Edits to a minibinder against a Streptomyces ATP-binding protein

Target, an ATP-binding protein from Streptomyces (possibly one domain of it): MPDGDRRFVPQDAAEARARVAEALEVAATGAGGPPSPTAVGDALLVTSELVTNALRHGGGLTGFGVALGPGAVTITVADASGELPRLADGRGTGRVSGPAEGGFGWPLVRLLAQEIRLSLLPEGGKTIEVRLPLH

Starting binder, 86 residues: PEVLVEAEVELPEDERRVTVRLTADDGTYHLEVREFRAGEEPKSFYLTVPKSQVREDIHEILRSVLEQFGPDDDFPFDRVLDALDQ

The predicted pose of the binder on its target:
Amino acid sequence: MPDGDRRFVPQDAAEARARVAEALEVAATGAGGPPSPTAVGDALLVTSELVTNALRHGGGLTGFGVALGPGAVTITVADASGELPRLADGRGTGRVSGPAEGGFGWPLVRLLAQEIRLSLLPEGGKTIEVRLPLH
Amino acid sequence: PEVLVEAEVELPEDERRVTVRLTADDGTYHLEVREFRAGEEPKSFYLTVPKSQVREDIHEILRSVLEQFGPDDDFPFDRVLDALDQ
């Protein structure tokens, strides 16, 4: 399996966001019209959360993908950890999800996503796929 | 696939319904949690876990995942968890 051909894995959240932004520009020419500004912002925010989780808690980002579908974008991250994602370091209660908590963690991803798929891999590692509406 | 848990919780006062389905095949558990609200597309959460990686009781894993699924006050944690205690 060629891992060098998996499109360079982003080194940080900013690079990942740039790739998502590029994909969403392509979506603007597709059926259904351009993504709403809210949808763009949500996708970038979710991207930051997923990548930060992989880097901070997942043992490193081992895969990244953006896929366009009818009216939706799916962001995929892979990392080396078999651990489920953690809520922000404040234990995942309402007290840790205040606006000043940058990143907002997993609860915000759940709020914005239409669908989340978590797959733990038999050989170790996991993938997280998040589907977001474009309109 | 064998259905291990299946539950439905209705909250008619706010027109919300949650379904949970846990199934197993030869080497994998599959969890599906869906939330239905009137006038909205359902939100879905899926988890796939190899049985070889389950170090704890599968119910404790389900509890942890369900607590993460609805972090705000209107998610029916207690009702869903009660339905899963069997």

All structures and binding effects below were predicted by computation, not measured in a laboratory.

Trial 1. The edits were R17E, in the binder's strand 2, and S64T, in its helix 1. Neither old residue had a lasting contact with the target. Predicted binding was essentially unaffected. The new residues stayed off the target too, which probably explained why even a charge reversal mattered so little. The starting design remained the running best.

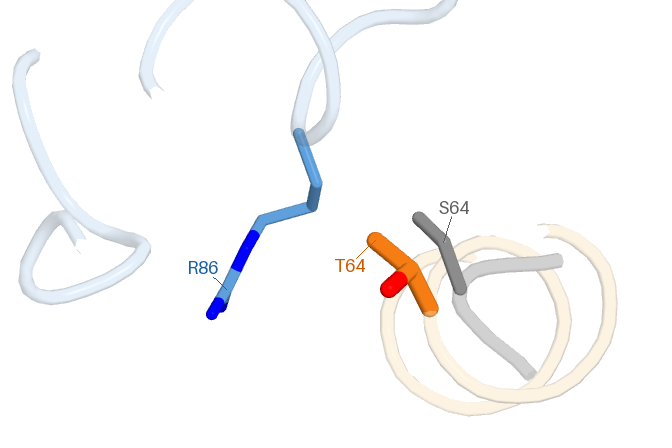
Close-up of S64T with target R86, showing the old side chain in gray, the new one in orange and the target in blue. Dashes in these pictures mark polar contacts in a single prediction; the discussion ignores those that don't recur across predictions.

Trial 2. P42R changed a binder loop residue that grazed target Q114, and E67I a helix residue that grazed target R110. This variant was predicted to bind about as well as the running best. R42 still only brushed Q114, I67 brushed target L87, and binder K43 gained a hydrogen bond to the backbone of target A113. Both edited positions seemed too peripheral to matter much, and neither edit was kept.

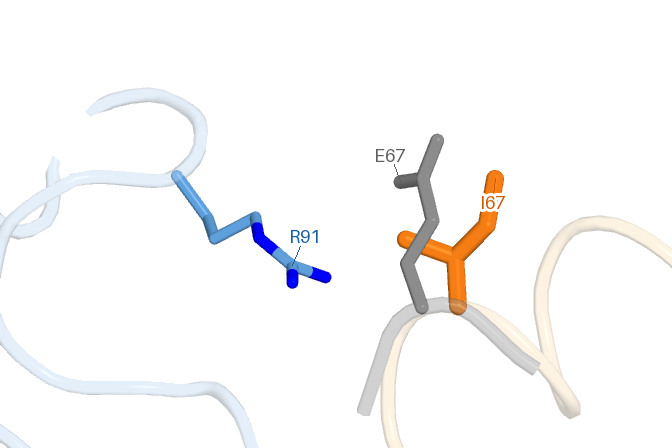
Close-up of E67I with target R91.

Trial 3. E60D shortened an acidic side chain in the binder's helix, and F75D replaced an aromatic loop residue with an acidic one. Neither old residue engaged the target. According to the prediction, the pair made the binder better at holding the target. Neither aspartate made a steady contact, but the binder settled differently: its P50 now lay against target L121, and its Q68 hydrogen-bonded to the backbone of target L87. The benefit was presumably indirect and could not be assigned to either edit. Both were carried forward.

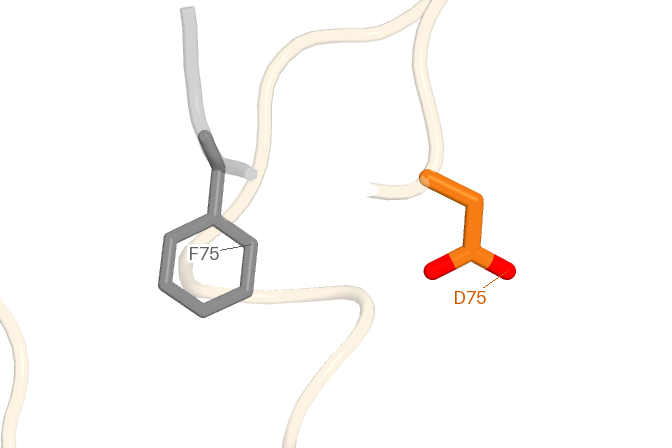
Close-up of F75D, with the old binder laid onto the new pose and no target residue near enough to be drawn.

Trial 4. The edits were Y46W, Q68N and D72Q. Y46, in the binder's strand 4, lay across target E115 and R117 and paired through its backbone with target I116 and L118. Q68, in the helix, touched target L87, A88 and R110, with hydrogen bonds to L87 and R110. The backbone of loop residue D72 bonded to target R91. The variant looked like a worse binder than the running best in the prediction. W46 kept the tyrosine's contacts and added a hydrogen bond to E115, but N68 only skimmed target R86 and Q72 let go of R91. The losses at 68 and 72 seemed the likelier cause. The edits were dropped.

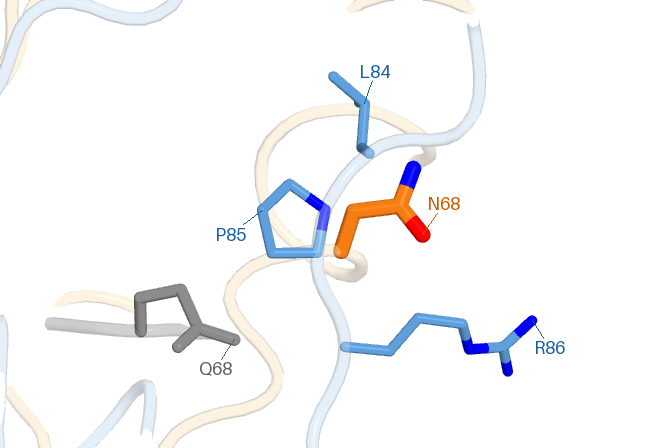
Close-up of Q68N with target L84, P85 and R86, the old binder laid onto the new pose.

Trial 5. K43R and F45Q both fell in the binder's strand 4. K43 hydrogen-bonded to the backbone of target L111, and F45 rested against target W106 and I116. Predicted binding suffered greatly. R43 kept the bond and added packing against L111, whereas Q45 made only glancing contact with target R110 and I116. Binder Q68 also lost hold of target L87. A polar amide was probably a poor substitute for an aromatic ring on this hydrophobic patch, although F45Q was not tested alone. Neither edit was kept.

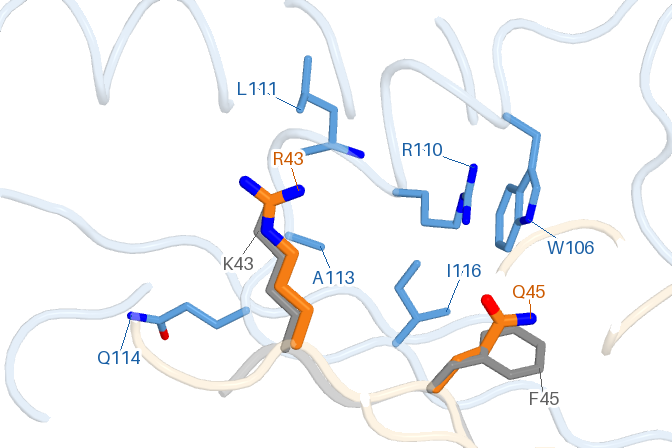
Close-up of K43R and F45Q with target W106, R110, L111, A113, Q114 and I116.

Trial 6. P42Y changed the binder loop residue that brushed target Q114. P50A changed the end of strand 4, where the proline nestled against target L120, L121 and P122. This variant was predicted to be a weaker binder than the running best. Y42 remained marginal. A50 touched P122 and formed a backbone hydrogen bond with L120, but no longer packed against either leucine. The binder also moved, bringing its K43 to the backbone of target R110 and its F69 to target W106. These gains apparently did not replace the fit of the proline ring, and the variant was set aside.

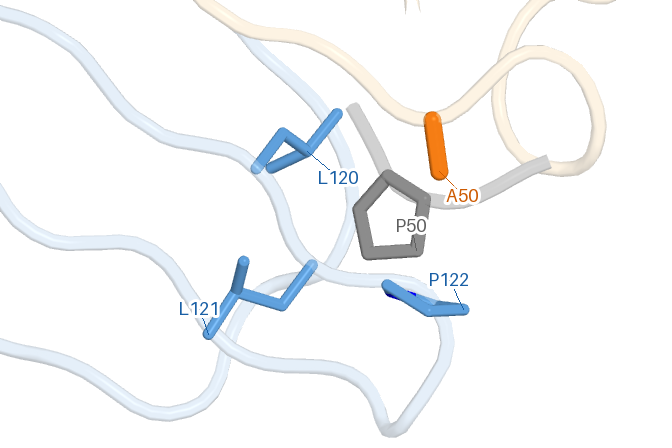
Close-up of P50A with target L120, L121 and P122.

Trial 7. Y46V and P50T replaced the binder's tyrosine over target E115 and R117 and its proline against target L120 to P122. According to the prediction, they made the binder much worse at holding the target. V46 kept the backbone pairing and R117 but lost E115, and T50 retained only P122. Binder Q53 and Q68 lost their hydrogen bonds to the backbones of target P122 and L87. Thinner packing at two points along the strand may have loosened the wider interface. The edits were discarded.

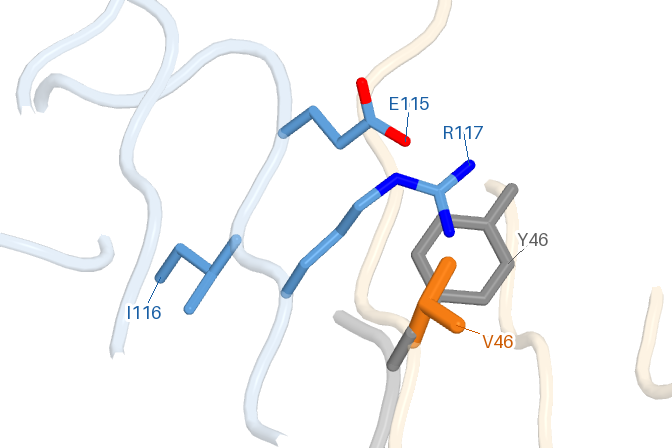
Close-up of Y46V with target E115, I116 and R117.

Trial 8. Y46T again removed the binder's ring from target E115 and R117, and Q53I replaced a loop glutamine that hydrogen-bonded to the backbone of target P122. As modelled, the variant looked like neither a better nor a worse binder than the running best. T46 kept only the backbone pairing, while I53 settled against target L120 and P122. Binder F45 reached target L118, and binder Q68 traded its hydrogen bond to target L87 for one to W106. Either the tyrosine contributed little or the new hydrophobic contacts offset its loss. The running best stood.

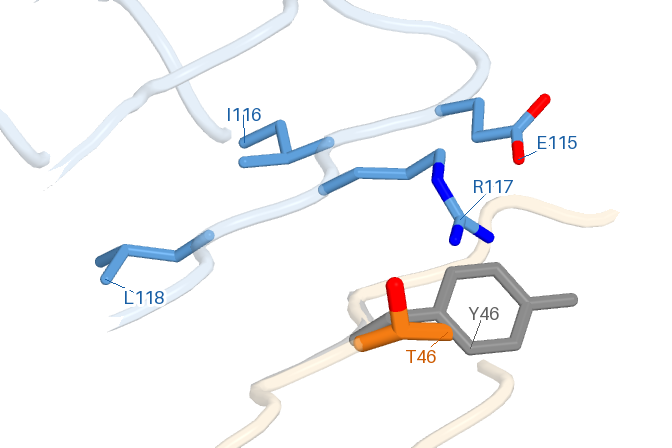
Close-up of Y46T with target E115, I116, R117 and L118.

Trial 9. The edits were Y46S, Q53E and D72G, at binder residues that respectively covered target E115 and R117, bonded to target P122 and bonded to target R91. Binding was predicted to suffer severely. S46 kept just the backbone pairing, E53 hardly reached target L121 and P122, and G72 had no stable contact. Glutamate cannot normally donate a hydrogen bond to a backbone carbonyl, nor can it pack like isoleucine. Unlike in trial 8, nothing appeared to compensate for the losses. None of the edits was kept.

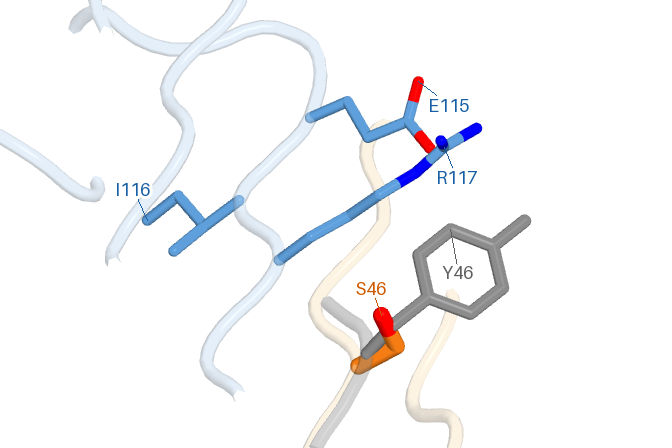
Close-up of Y46S with target E115, I116 and R117.

Trial 10. F45N, Y46V and P50V together changed the binder's strand 4 where it met target W106 and I116, E115 and R117, and L120 to P122. This variant was predicted to be a far weaker binder than the running best. No reliable bound arrangement emerged, so new contacts could not be read. Losing the phenylalanine and proline fitted the earlier setbacks, but the blame could not be divided. The variant was dropped.

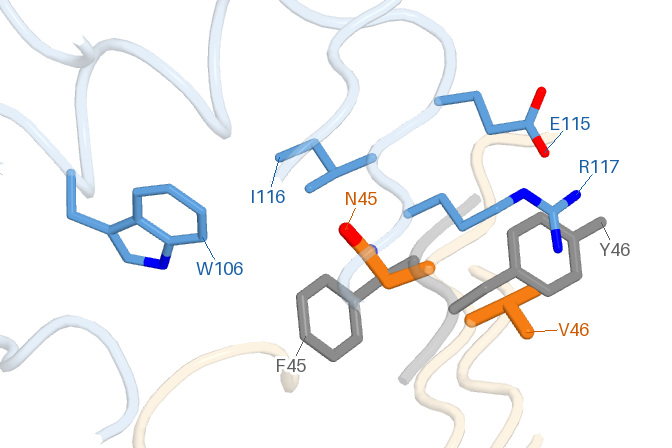
Close-up of Y46V and F45N with target W106, E115, I116 and R117.

Trial 11. The edits were L47F, E67L and G70D. L47, in the binder's strand 4, sat against target L84 and L118. Helix residue E67 skimmed target A88 and R91, and loop residue G70 skimmed R91. According to the prediction, the edits made the binder worse at holding the target. F47 added contact with target L120, while L67 and D70 only grazed target G94 and R110, respectively. The binder shifted, its P50 leaving target L121 and its Q68 leaving target L87. The larger ring may have displaced it, or losing the glycine may have strained the loop. The edits were not kept.

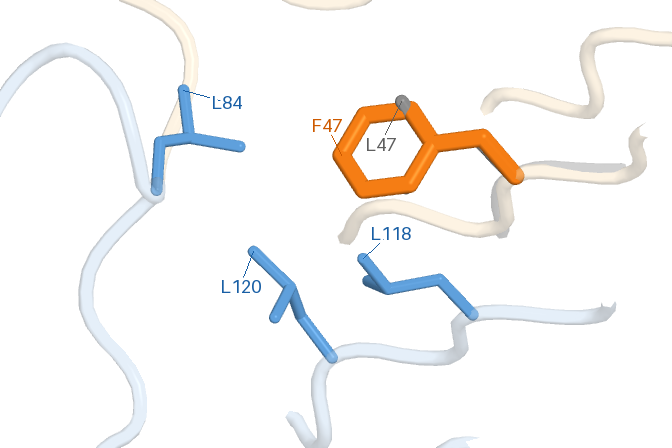
Close-up of L47F with target L84, L118 and L120.

Trial 12. Y46E placed an acid where the binder's tyrosine lay over target E115 and R117, and E67W enlarged the helix residue that brushed target A88 and R91. In the model, the variant looked like a worse binder than the running best. E46 kept the backbone pairing and formed a salt bridge with R117 but lost E115, and W67 only grazed R91. The salt bridge may have been offset by the like charge of nearby E115, though the tryptophan could also have cost something. Both edits were dropped.

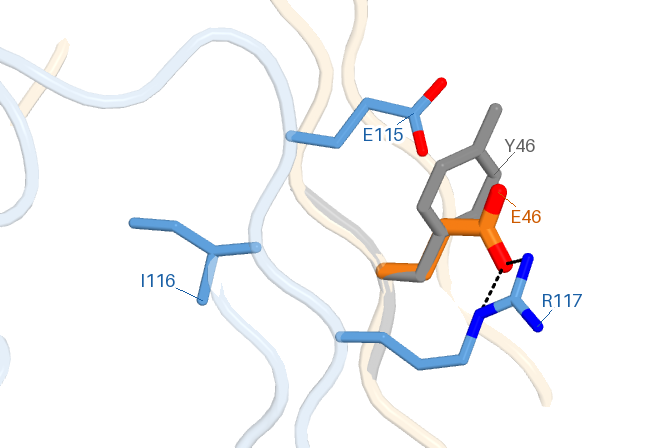
Close-up of Y46E with target E115, I116 and R117.

Trial 13. K51R changed a binder loop residue that stayed clear of the target, and S64T returned at a helix position that now lightly touched target L87 and A88. Predicted binding suffered. R51 remained out of contact and T64 packed against A88, so the contacts did not explain the decline. S64T had been part of a neutral pair in trial 1, but on a different parent design. The running best was unchanged.

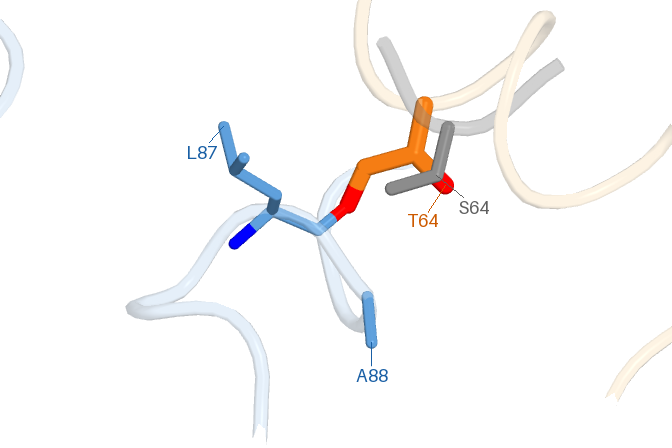
Close-up of S64T with target L87 and A88.

Trial 14. E41G and Q53S changed binder loop residues on either side of strand 4. E41 hydrogen-bonded to target Q114, and Q53 to the backbone of target P122. The variant was computed to be a weaker binder than the running best. Neither G41 nor S53 held a contact. The smaller residues probably could not span the gaps, leaving both ends of the strand less secure. Neither edit was kept.

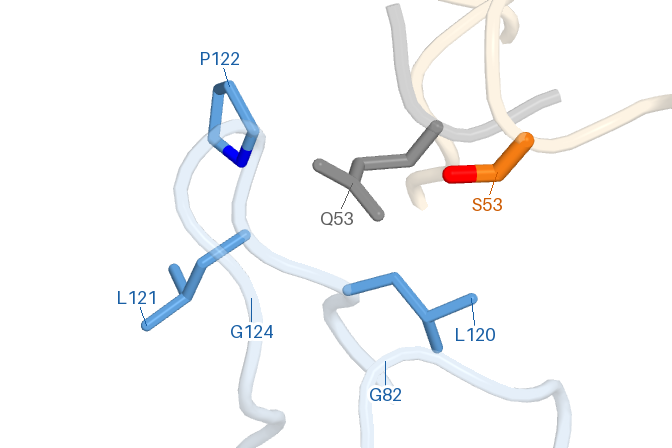
Close-up of Q53S with target G82, L120, L121, P122 and G124.

Trial 15. Q53N and Q68N each shortened a binder glutamine by one carbon. Q53 bonded to target P122, and Q68 engaged target L87, A88 and R110. According to the prediction, the pair made the binder worse at holding the target. N53 bonded to the backbone of target L121 instead. N68 kept its contact with L87 and its backbone bond to R110, but lost the hydrogen bond to L87 and the packing against A88 and R110. The amide chemistry was unchanged, so reach seemed to be the problem. The edits were discarded.

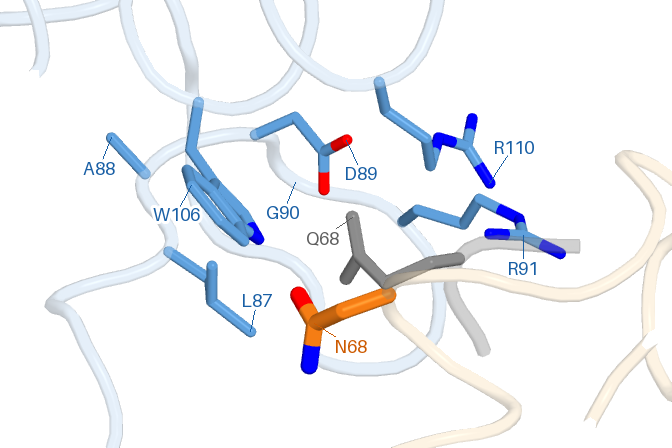
Close-up of Q68N with target L87, A88, R91, W106 and R110 among the residues drawn.

Trial 16. The edits were K43Y, S44T and Q68T. In the binder, K43 bonded to the backbone of target L111, S44 paired through its backbone with target Q114 and I116, and Q68 engaged target L87, A88 and R110. The variant looked like neither a better nor a worse binder than the running best in the prediction. T44 kept the pairing, Y43 lay against R110 and I116, and T68 against L87 and target W106. Binder F45 gained target L118, and binder F69 gained target P85 and W106. New packing seemed to balance the lost hydrogen bonds, which would explain why a short residue at 68 was tolerated here. The edits were not carried forward.

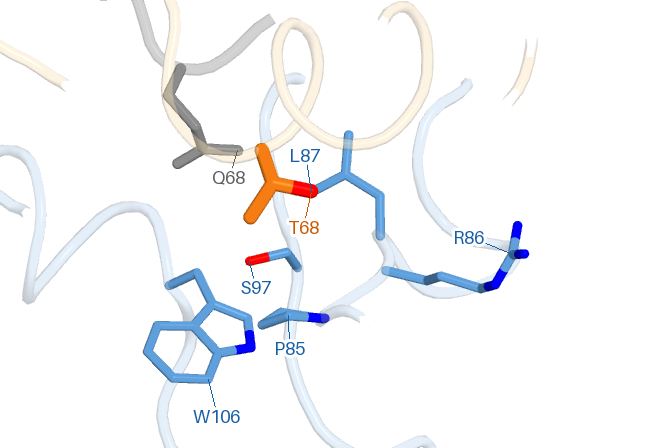
Close-up of Q68T with target P85, R86, L87, S97 and W106, the old binder laid onto the new pose.

Trial 17. The edits were S44V, V54M and V65T. Binder S44 paired with target Q114 and I116, loop residue V54 was off the target, and helix residue V65 just reached target L87. Predicted binding improved. V44 kept the pairing, M54 made no steady contact, and T65 packed against L87. Binder F45 gained target L118, and binder R55 leaned on target G82 and formed a salt bridge with target E83, although binder P50 left target L121. Valine's preference for strands and the closer approach to the target's loop may both have helped, but no edit was isolated. All three were kept.

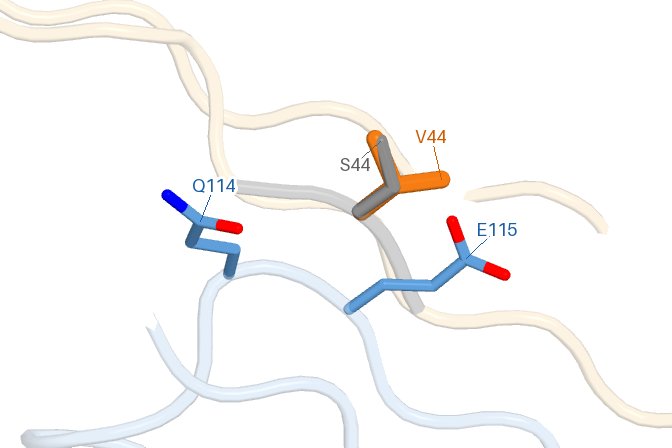
Close-up of S44V with target Q114 and E115.

The best design overall came from trial 17 and carried S44V, V54M, E60D, V65T and F75D. It was predicted to bind better than the starting design, with a confidently modelled interface.

Final binder: PEVLVEAEVELPEDERRVTVRLTADDGTYHLEVREFRAGEEPKVFYLTVPKSQMREDIHDILRSTLEQFGPDDDDPFDRVLDALDQ

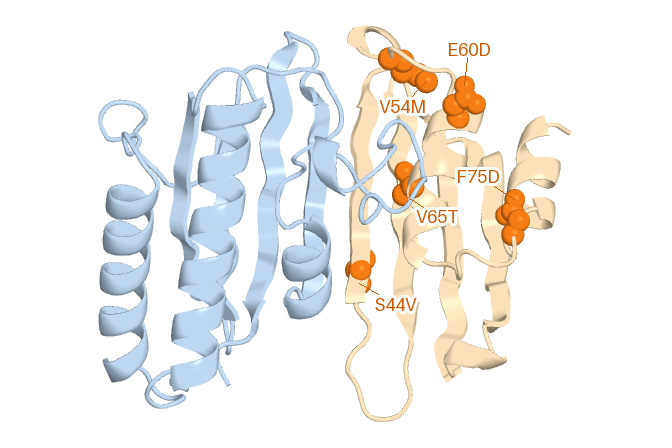
The whole final complex, with the target in pale blue, the binder in pale orange and the side chains that differ from the start as orange spheres.

The predictions favored a binder that laid a strand along target Q114 to L120, with backbone pairing at binder positions 44, 46 and 48. Hydrophobic side chains supported that pairing: F45 against target L87, W106, I116 and L118, L47 against L84 and L118, V49 against L120, and P50 against L120 and P122. Binder position 46 suited tyrosine over target E115 and R117, though threonine was tolerated alongside Q53I. Position 53 appeared to need either a long hydrogen-bond donor or a hydrophobic side chain to reach target P122.

Beside the strand, the favored design set binder I61 against target L84, T65 against L87, Q68 against L87, W106 and R110, and F69 against R110. Binder R55 met the charge of target E83, and binder K43 bonded to the backbone of target L111.

Because edits always came in groups, the cautions are inferences. The predictions disfavored variants with a polar residue at binder position 45, a replacement for P50 or D72, a bulkier residue at 47, serine, asparagine or glutamate at 53, or asparagine at 68. An extra hydrogen bond or salt bridge at 46 did not ensure a predicted gain, and both improving trials left F45, Y46, L47, P50, Q53 and Q68 in place.